Interviewer: How does a binder cover a greasy patch of methionines, valine and phenylalanine when it is ringed by charged lysines? That is the problem at this site on cytochrome c from Kordiimonadales.

The target sequence is: MKSLSKALLAAAIIATPVAAHGEEELAPPVAFRHQGMQIVVNSAMGAMTVLKGEAGADENLVPLAEALVAGAKVSQSAFKVDTRTVHGKGEAKDQIWAEWDKFSAAMDGFVADTEAFLAAAKTGDKSASMAALGKTFKNCKSCHDVYKEK

The starting design, a 69-residue minibinder, is: SLLEELIRSRDFDDAMRWLRRKDSREARSLRRRVRRYQRYSPSEAFDLFIDLAEHYVEYLAYRLKTTGR

This is the structural model for those sequences.
């Protein structure tokens, strides 16, 4: 019987933009968290391409920074859904909700860093923009080191 | 993938040479992970991407300051 396997595979492909094979079927709120994080990383990567002078359309730095801020806010909101007990909970540690005040403050800091990047981008100062984006990546690392499994 | 896009950047080797002068231990560690990345899980590959991206943006700032580009 292959119909159940086909349905699970199709649901995983359609419902979540997962990498090749990092995750089993994710609970919908976990899949949504992944979608929020994909907005963040794609926006940041696009912003780097513009800052490198490789986009061919430098006016896109501000729109990409706006997308990054929005992705950070969506991600922050998505973590309000406590998934410690769901099937398919992904890589988020239970510690997120066990020490919610600390995690929430870290997410506030991340959103603030993306907003500082947007402010720098609006000035047209590439050096300031690169510095603010670097700080944003440092926050990504710090959060993942504490709150992501492994 | 995002990691492969970063590693294949024309100036990636320049960025790693710059990092080696600044922090040789970190540069050696990252070089080792880059050589092995194809064996990593998606989660491990993403962690490597984030670590590299932080240093790479610092390199871009350095390059802009020293070369105007």
């Amino acid at each position: 019987m292959k119909s159940l396997s086909k349905a699970l595979l199709a649901a995983a492909i359609i419902a979540t933009p997962v990498a090749a094979h990092g995750e089993e079927e994710l609970a919908p709120p976990v899949a949504f968290r992944h979608q929020g994080m994909q907005i963040v990383v794609n926006s940041a990567m696009g912003a780097m391409t513009v800052l490198k002078g490789e986009a061919g359309a430098d006016e896109n730095l501000v729109p990409l920074a706006e997308a990054l801020v929005a992705g950070a806010k969506v991600s922050q909101s998505a973590f309000k859904v406590d998934t410690r007990t769901v099937h398919g909970k992904g890589e988020a540690k239970d510690q997120i909700w066990a020490e919610w005040d600390k995690f929430s403050a870290a997410m506030d800091g991340f959103v603030a860093d993306t907003e500082a990047f947007l402010a720098a981008a609006k000035t047209g100062d590439k050096s300031a923009s690169m510095a603010a984006l670097g700080k944003t990546f440092k926050n990504c690392k710090s959060c993942h080191d504490v709150y992501k499994e492994k | 993938s995002l990691l492969e896009e970063l590693i294949r950047s024309r100036d990636f080797d320049d960025a790693m040479r710059w990092l080696r002068r600044k922090d040789s231990r970190e540069a050696r560690s990252l070089r080792r992970r880059v050589r092995r990345y194809q064996r990593y899980s998606p989660s491990e590959a993403f962690d490597l991407f984030i670590d590299l991206a932080e240093h790479y943006v610092e390199y871009l700032a350095y390059r802009l300051k020293t070369t105007g580009r």

Designer: It relies mainly on its fourth helix. Binder Phe46, Phe49, Ile50, Ala53, Val57, Leu60 and Leu64 lie along a surface that includes target Val41, Met45, Met48, Met130 and Phe137, while binder Asp47 and Asp51 form salt bridges with target Lys148 and Lys141. All structures here are computational predictions, and every outcome is calculated from the modelled interface rather than measured.

Interviewer: Each variant is compared with the baseline, the best design so far. What happens with E54Y, where the binder's glutamate rests against target Lys138?

Designer: It is predicted to bind better and becomes the baseline. Tyr54 touches target Lys141 as well as Lys138, and binder Leu60 picks up target Met48, though binder Ser43 loses a backbone hydrogen bond to target Lys148. With contacts shifting elsewhere too, the gain may not come from the ring itself.

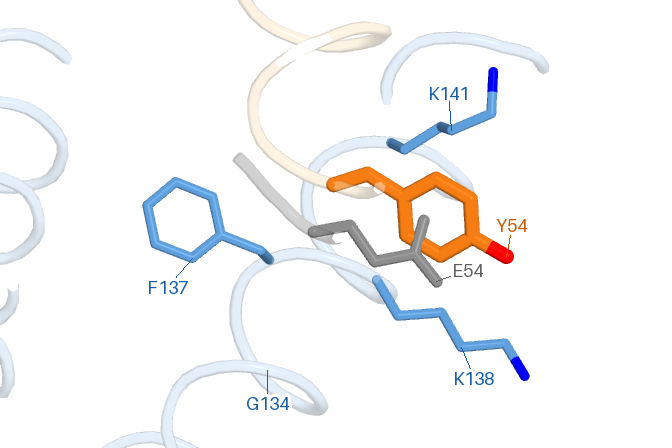
E54Y is shown by target Gly134, Phe137, Lys138 and Lys141, with the old side chain gray, the new one orange and target residues blue. These views use one predicted model apiece and draw its polar contacts as dashes; the text follows the consensus of the predictions, so the two can differ.

Interviewer: Further along that helix, Leu60 sits against target Met48, Lys52 and Met130. What does L60V do?

Designer: The modelled interaction gets weaker, so leucine stays. Valine still meets target Lys52 and Met130 but misses Met48. Being a carbon shorter, it probably fills the space between the methionines less well.

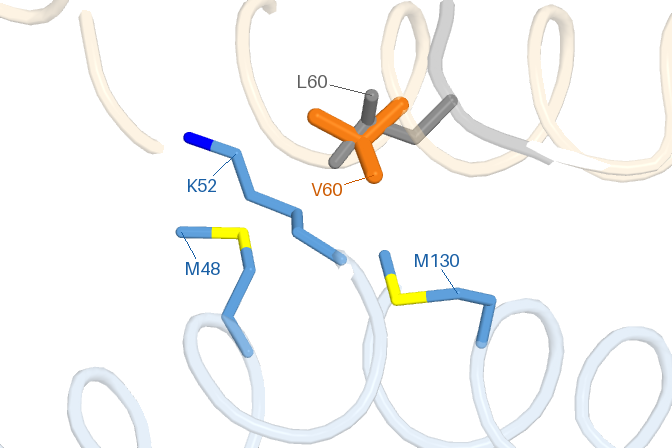
L60V is shown with target Met48, Lys52 and Met130.

Interviewer: And A53T+Y54N? Binder Ala53 touches target Phe137, and Tyr54 lies along target Lys138 and Lys141.

Designer: The pair is predicted to be neutral and is not kept. Thr53 stays on target Phe137, while Asn54 contacts Phe137 and Lys141 and hydrogen-bonds to the backbone of Phe137 and Lys138. Those bonds may make up for the lost ring, but the two changes cannot be separated.

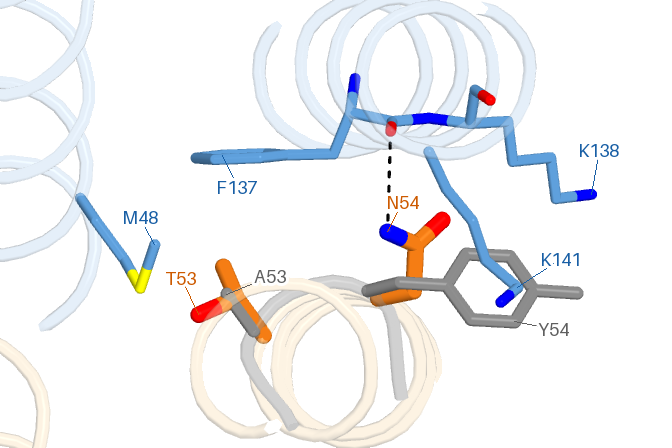
A53T+Y54N appears beside target Met48, Phe137, Lys138 and Lys141.

Interviewer: Pro42, early in the binder's fourth helix, has no lasting contact with the target. What about P42V?

Designer: That is expected to hurt, and proline remains. Valine only grazes target Ala20, so the contacts don't explain the result. Proline's rigid backbone may help set up the start of the helix.

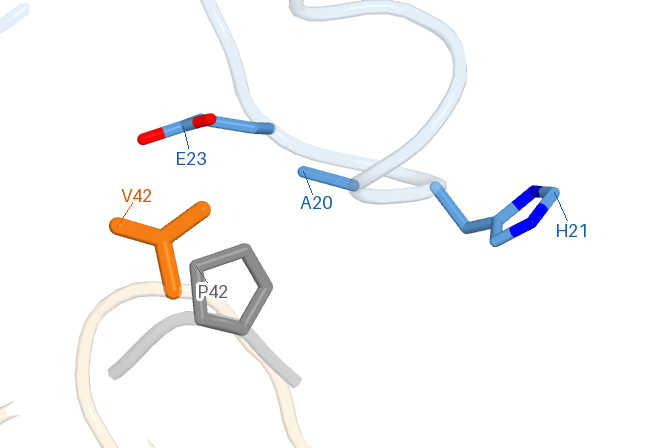
P42V is drawn with target Ala20, His21 and Glu23.

Interviewer: F46Y+F49G alters two binder rings: Phe46, on target Val41 and His144, and Phe49, on Val41 and Met45. How does it fare?

Designer: It is predicted to bind worse and is dropped. Tyr46 keeps the old partners, but Gly49 has no stable contact, and binder Leu2 comes off target Val41. Glycine removes nonpolar surface and tends to loosen helices, a plausible cause, although the tyrosine could contribute.

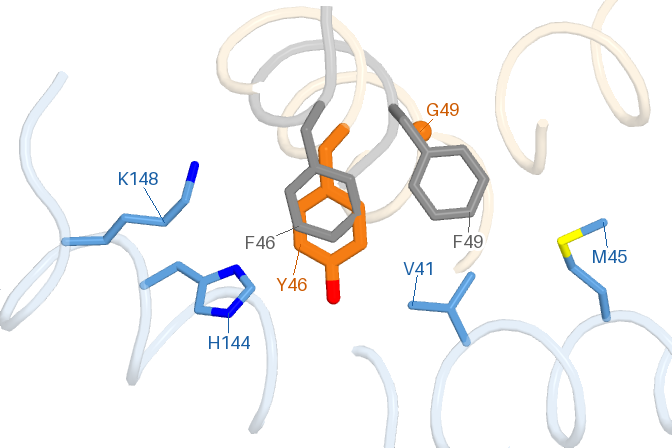
F46Y+F49G is shown with target Val41, Met45, His144 and Lys148.

Interviewer: What comes of L60A, at the leucine spanning target Met48, Lys52 and Met130?

Designer: The modelled interaction gets much weaker, and the baseline stands. Alanine still touches the target methionines but no longer Lys52. It does worse than valine, which suggests that the volume filled matters here.

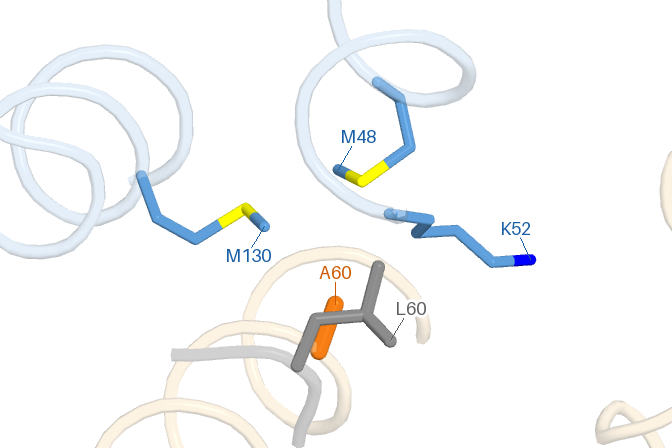
L60A appears among target Met48, Lys52 and Met130.

Interviewer: Take F46Y+D47A. Binder Phe46 lies on target Val41 and His144, and Asp47 pairs with target Lys148.

Designer: The combination is predicted to be deleterious, so neither change is kept. Tyr46 holds target His144 but loses Val41, and Ala47 gives up the salt bridge. Either loss could be responsible, since neither change appears alone.

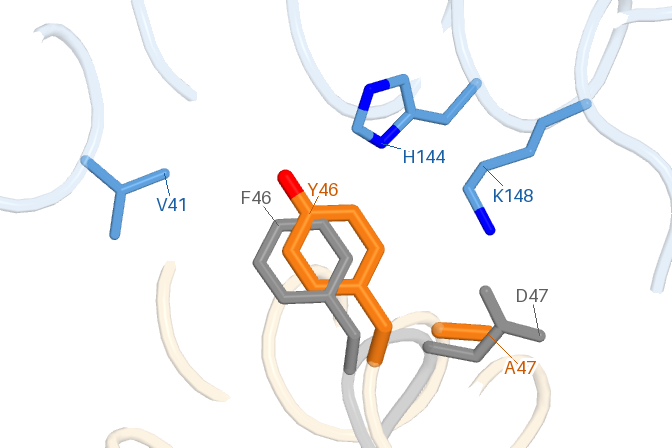
F46Y+D47A is drawn beside target Val41, His144 and Lys148.

Interviewer: What about P42G+S43D? Binder Pro42 has no regular partner, while Ser43 hydrogen-bonds to target Glu91 and Lys148.

Designer: This variant is predicted to bind far worse and is set aside. Neither new residue holds a contact with the target. Aspartate may be repelled by target Glu91, to which serine can donate a hydrogen bond, and glycine may fray the helix. Their shares are unknown.

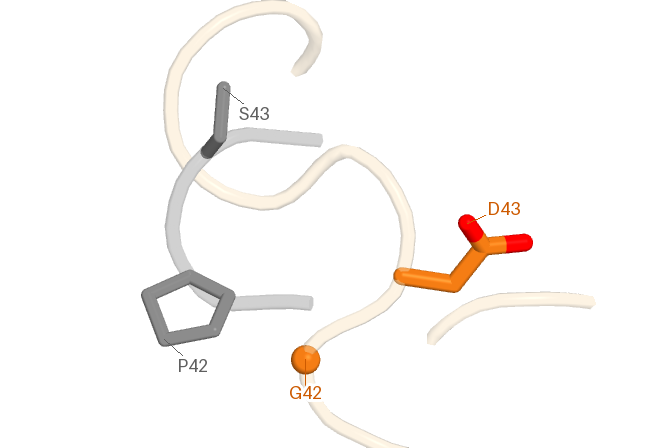
P42G+S43D is shown with the old binder laid onto the new pose and no target residue near enough to draw.

Interviewer: Toward the helix's other end, Leu64 rests on target Lys126 and Ser127. What does L64R bring?

Designer: A weaker modelled interaction, so it is not adopted. Arginine contacts target Lys126 and Met130, placing its positive charge near the lysine's. Repulsion may contribute, as may the cost of putting any charge beside a nonpolar surface.

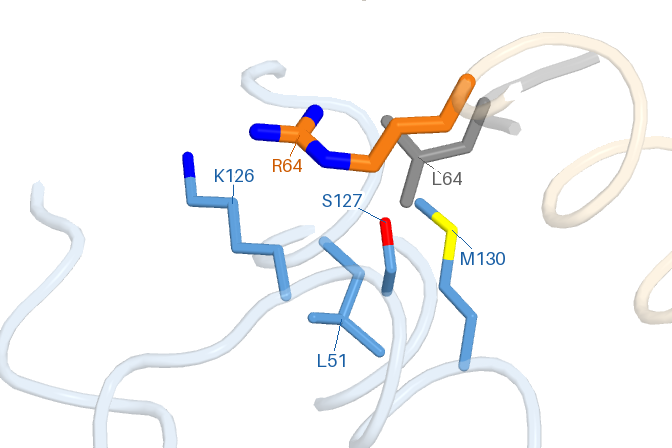
L64R is shown with target Leu51, Lys126, Ser127 and Met130.

Interviewer: And L64M, replacing that same leucine on target Lys126 and Ser127?

Designer: That is expected to help, and it joins the baseline. Met64 keeps those contacts and also reaches target Met130. Leucine touches Met130 in some models too, so the likely advantage is a closer fit from a flexible, uncharged chain.

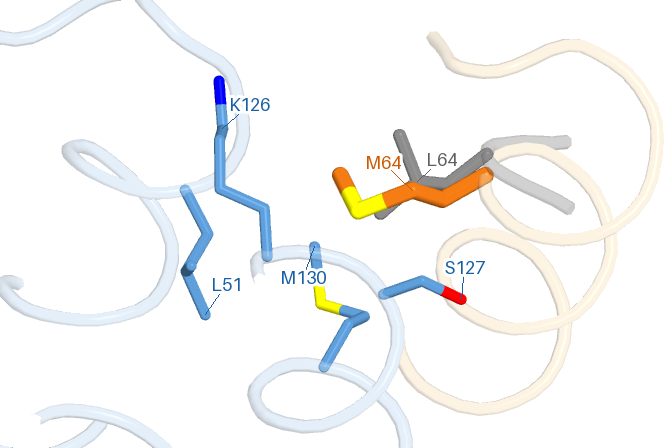
L64M appears beside target Leu51, Lys126, Ser127 and Met130.

Interviewer: Y54E restores the binder's original glutamate where tyrosine meets target Lys138 and Lys141. What follows?

Designer: It is predicted to bind about as well, and Tyr54 stays. Glutamate now lies against the same lysines. Tyrosine's earlier advantage doesn't recur with Met64 present, so that benefit seems uncertain or dependent on context.

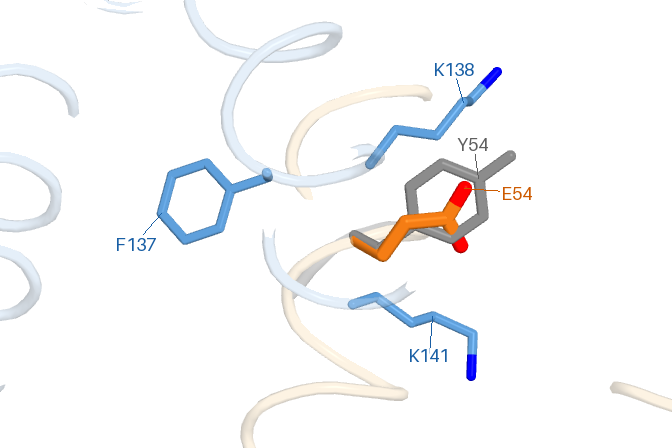
Y54E is drawn with target Phe137, Lys138 and Lys141.

Interviewer: How about D47Y+A53V? Binder Asp47 bridges to target Lys148, and Ala53 touches target Phe137.

Designer: Together they are predicted to be strongly deleterious, leaving the baseline as it is. Val53 remains on target Phe137. Tyr47 trades the salt bridge for contact with target His144 and Lys150, while binder Phe46 loses His144. The tyrosine may both remove a useful charge and displace its neighbour, though this variant doesn't isolate it.

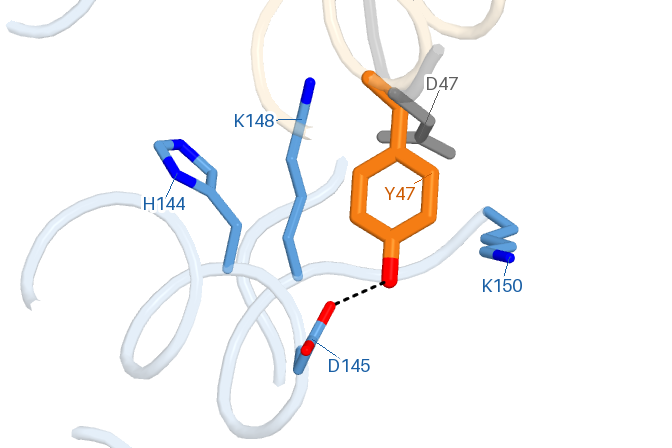
D47Y is shown with target His144, Asp145, Lys148 and Lys150.

Interviewer: Binder Met64 lies against target Lys126, Ser127 and Met130. What is the prediction for M64E?

Designer: It is expected to hurt a great deal, so methionine stays. Glutamate keeps those partners and even forms a salt bridge with target Lys126. Presumably that doesn't repay the cost of stripping water from a carboxylate beside Met130. With arginine also unfavorable, this position appears to prefer a nonpolar chain to either charge.

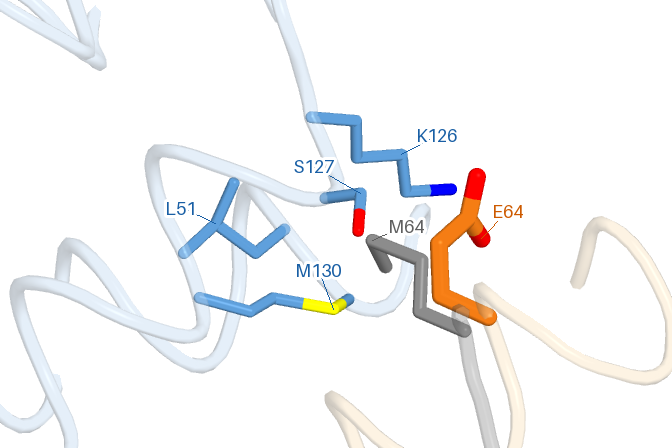
M64E appears with target Leu51, Lys126, Ser127 and Met130.

Interviewer: L2F+A53V involves the binder's first helix, where Leu2 touches target Val41, along with Ala53 on target Phe137. What happens?

Designer: The modelled interaction gets stronger, and both changes enter the baseline. Phe2 spreads over target Val41, Asn42 and Met45, and Val53 stays on Phe137. Binder Tyr54 also gains target Phe137, and binder Val57 gains target Met130. Broader nonpolar coverage is the likely reason, but neither change can take the credit alone.

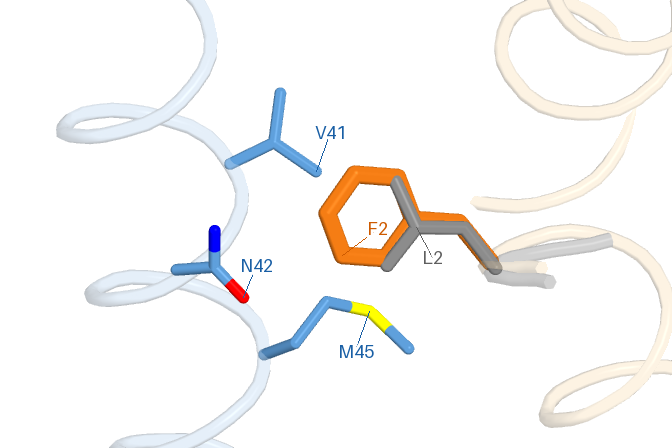
L2F is drawn beside target Val41, Asn42 and Met45.

Interviewer: What does L60N do at the leucine lying on target Met48, Lys52 and Met130?

Designer: That variant is predicted to bind worse and is discarded. Asn60 loses target Met48, and binder Met64 slips off target Ser127. Asparagine branches like leucine, but its smaller, polar amide probably suits the methionines poorly.

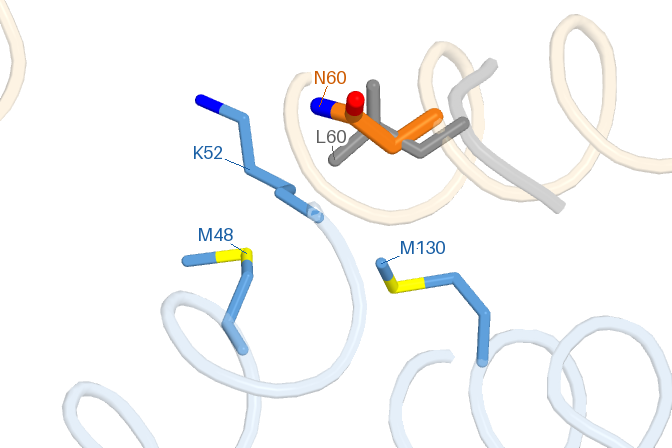
L60N is shown among target Met48, Lys52 and Met130.

Interviewer: And E5K+L60G? Glu5, in the first helix, only brushes target Met45, while Leu60 contacts target Met48, Lys52 and Met130.

Designer: The modelled interaction gets far weaker, so neither is retained. Lys5 finds no stable partner, Gly60 scarcely reaches target Met130, and binder Ile50 loses target Cys140. The other variants at position 60 point to the missing leucine, though a cost from Lys5 cannot be excluded.

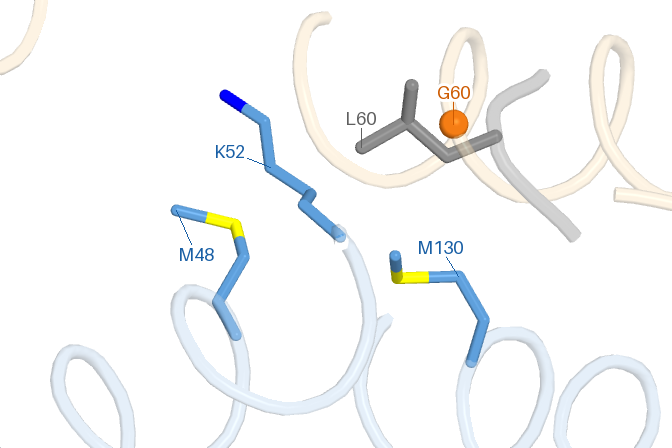
L60G appears with target Met48, Lys52 and Met130.

Interviewer: Binder Val53 sits on target Phe137. How does V53K turn out?

Designer: It is predicted to be highly deleterious, and valine stays. Lysine reaches target Met45 and Met48 as well as Phe137, but that probably buries its charge in the greasy centre of the site. Touching more of the target need not help when the chemistry is mismatched.

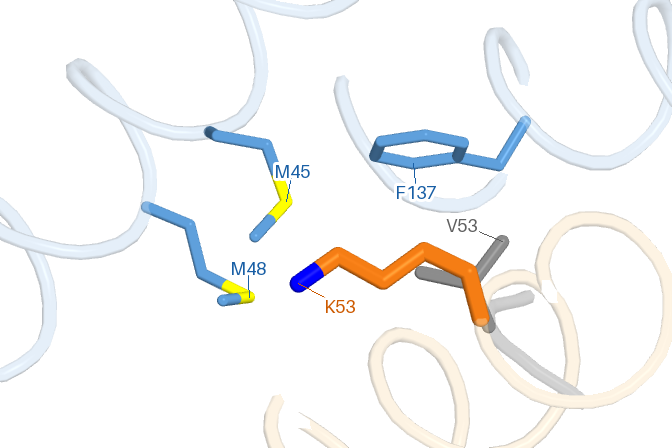
V53K is drawn with target Met45, Met48 and Phe137.

Interviewer: What about Y54W, where the tyrosine covers target Phe137, Lys138 and Lys141?

Designer: It is expected to make little difference, so tyrosine is kept. Tryptophan meets the same residues, and its larger ring apparently adds nothing useful at this tolerant position.

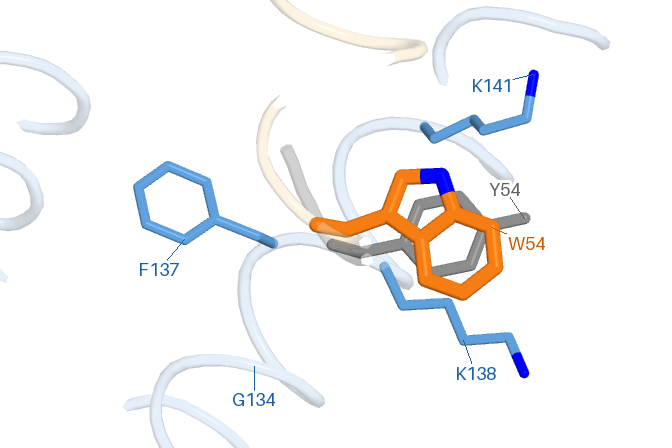
Y54W is shown beside target Gly134, Phe137, Lys138 and Lys141.

Interviewer: Which design comes out best overall?

Designer: The one carrying L2F+A53V+E54Y+L64M. It is predicted to bind far better than the starting design, and its interface is modelled with confidence.

Its sequence is: SFLEELIRSRDFDDAMRWLRRKDSREARSLRRRVRRYQRYSPSEAFDLFIDLVYHYVEYLAYRMKTTGR

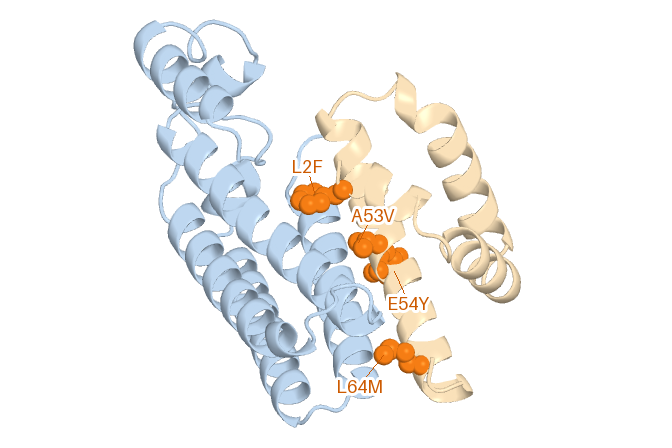
The whole final complex has the target in pale blue and the binder in pale orange, with side chains that differ from the start as orange spheres.

Interviewer: So what does this target want from a binder?

Designer: The predictions favor a helix with a well-filled nonpolar face. Binder Leu60, between target Met48 and Met130, is the clearest case, since every smaller or polar replacement fares worse. They favor methionine at binder position 64 and a small, uncharged residue at 53, against target Phe137. Around target Val41 and Met45 they favor the binder rings Phe2, Phe46 and Phe49, though that evidence comes from paired changes. Binder Ile50 and Val57 are also central in the models, but are never varied.

At the rim, again judging from paired changes, the predictions favor keeping binder Ser43 and Asp47, with their polar links to target Lys148 and, for serine, Glu91. Binder position 54 accepts aromatic, polar or acidic side chains. The things to avoid are replacing Pro42, putting glycine in the contact helix, and placing a charge at binder position 53 or 64, even where a salt bridge is on offer.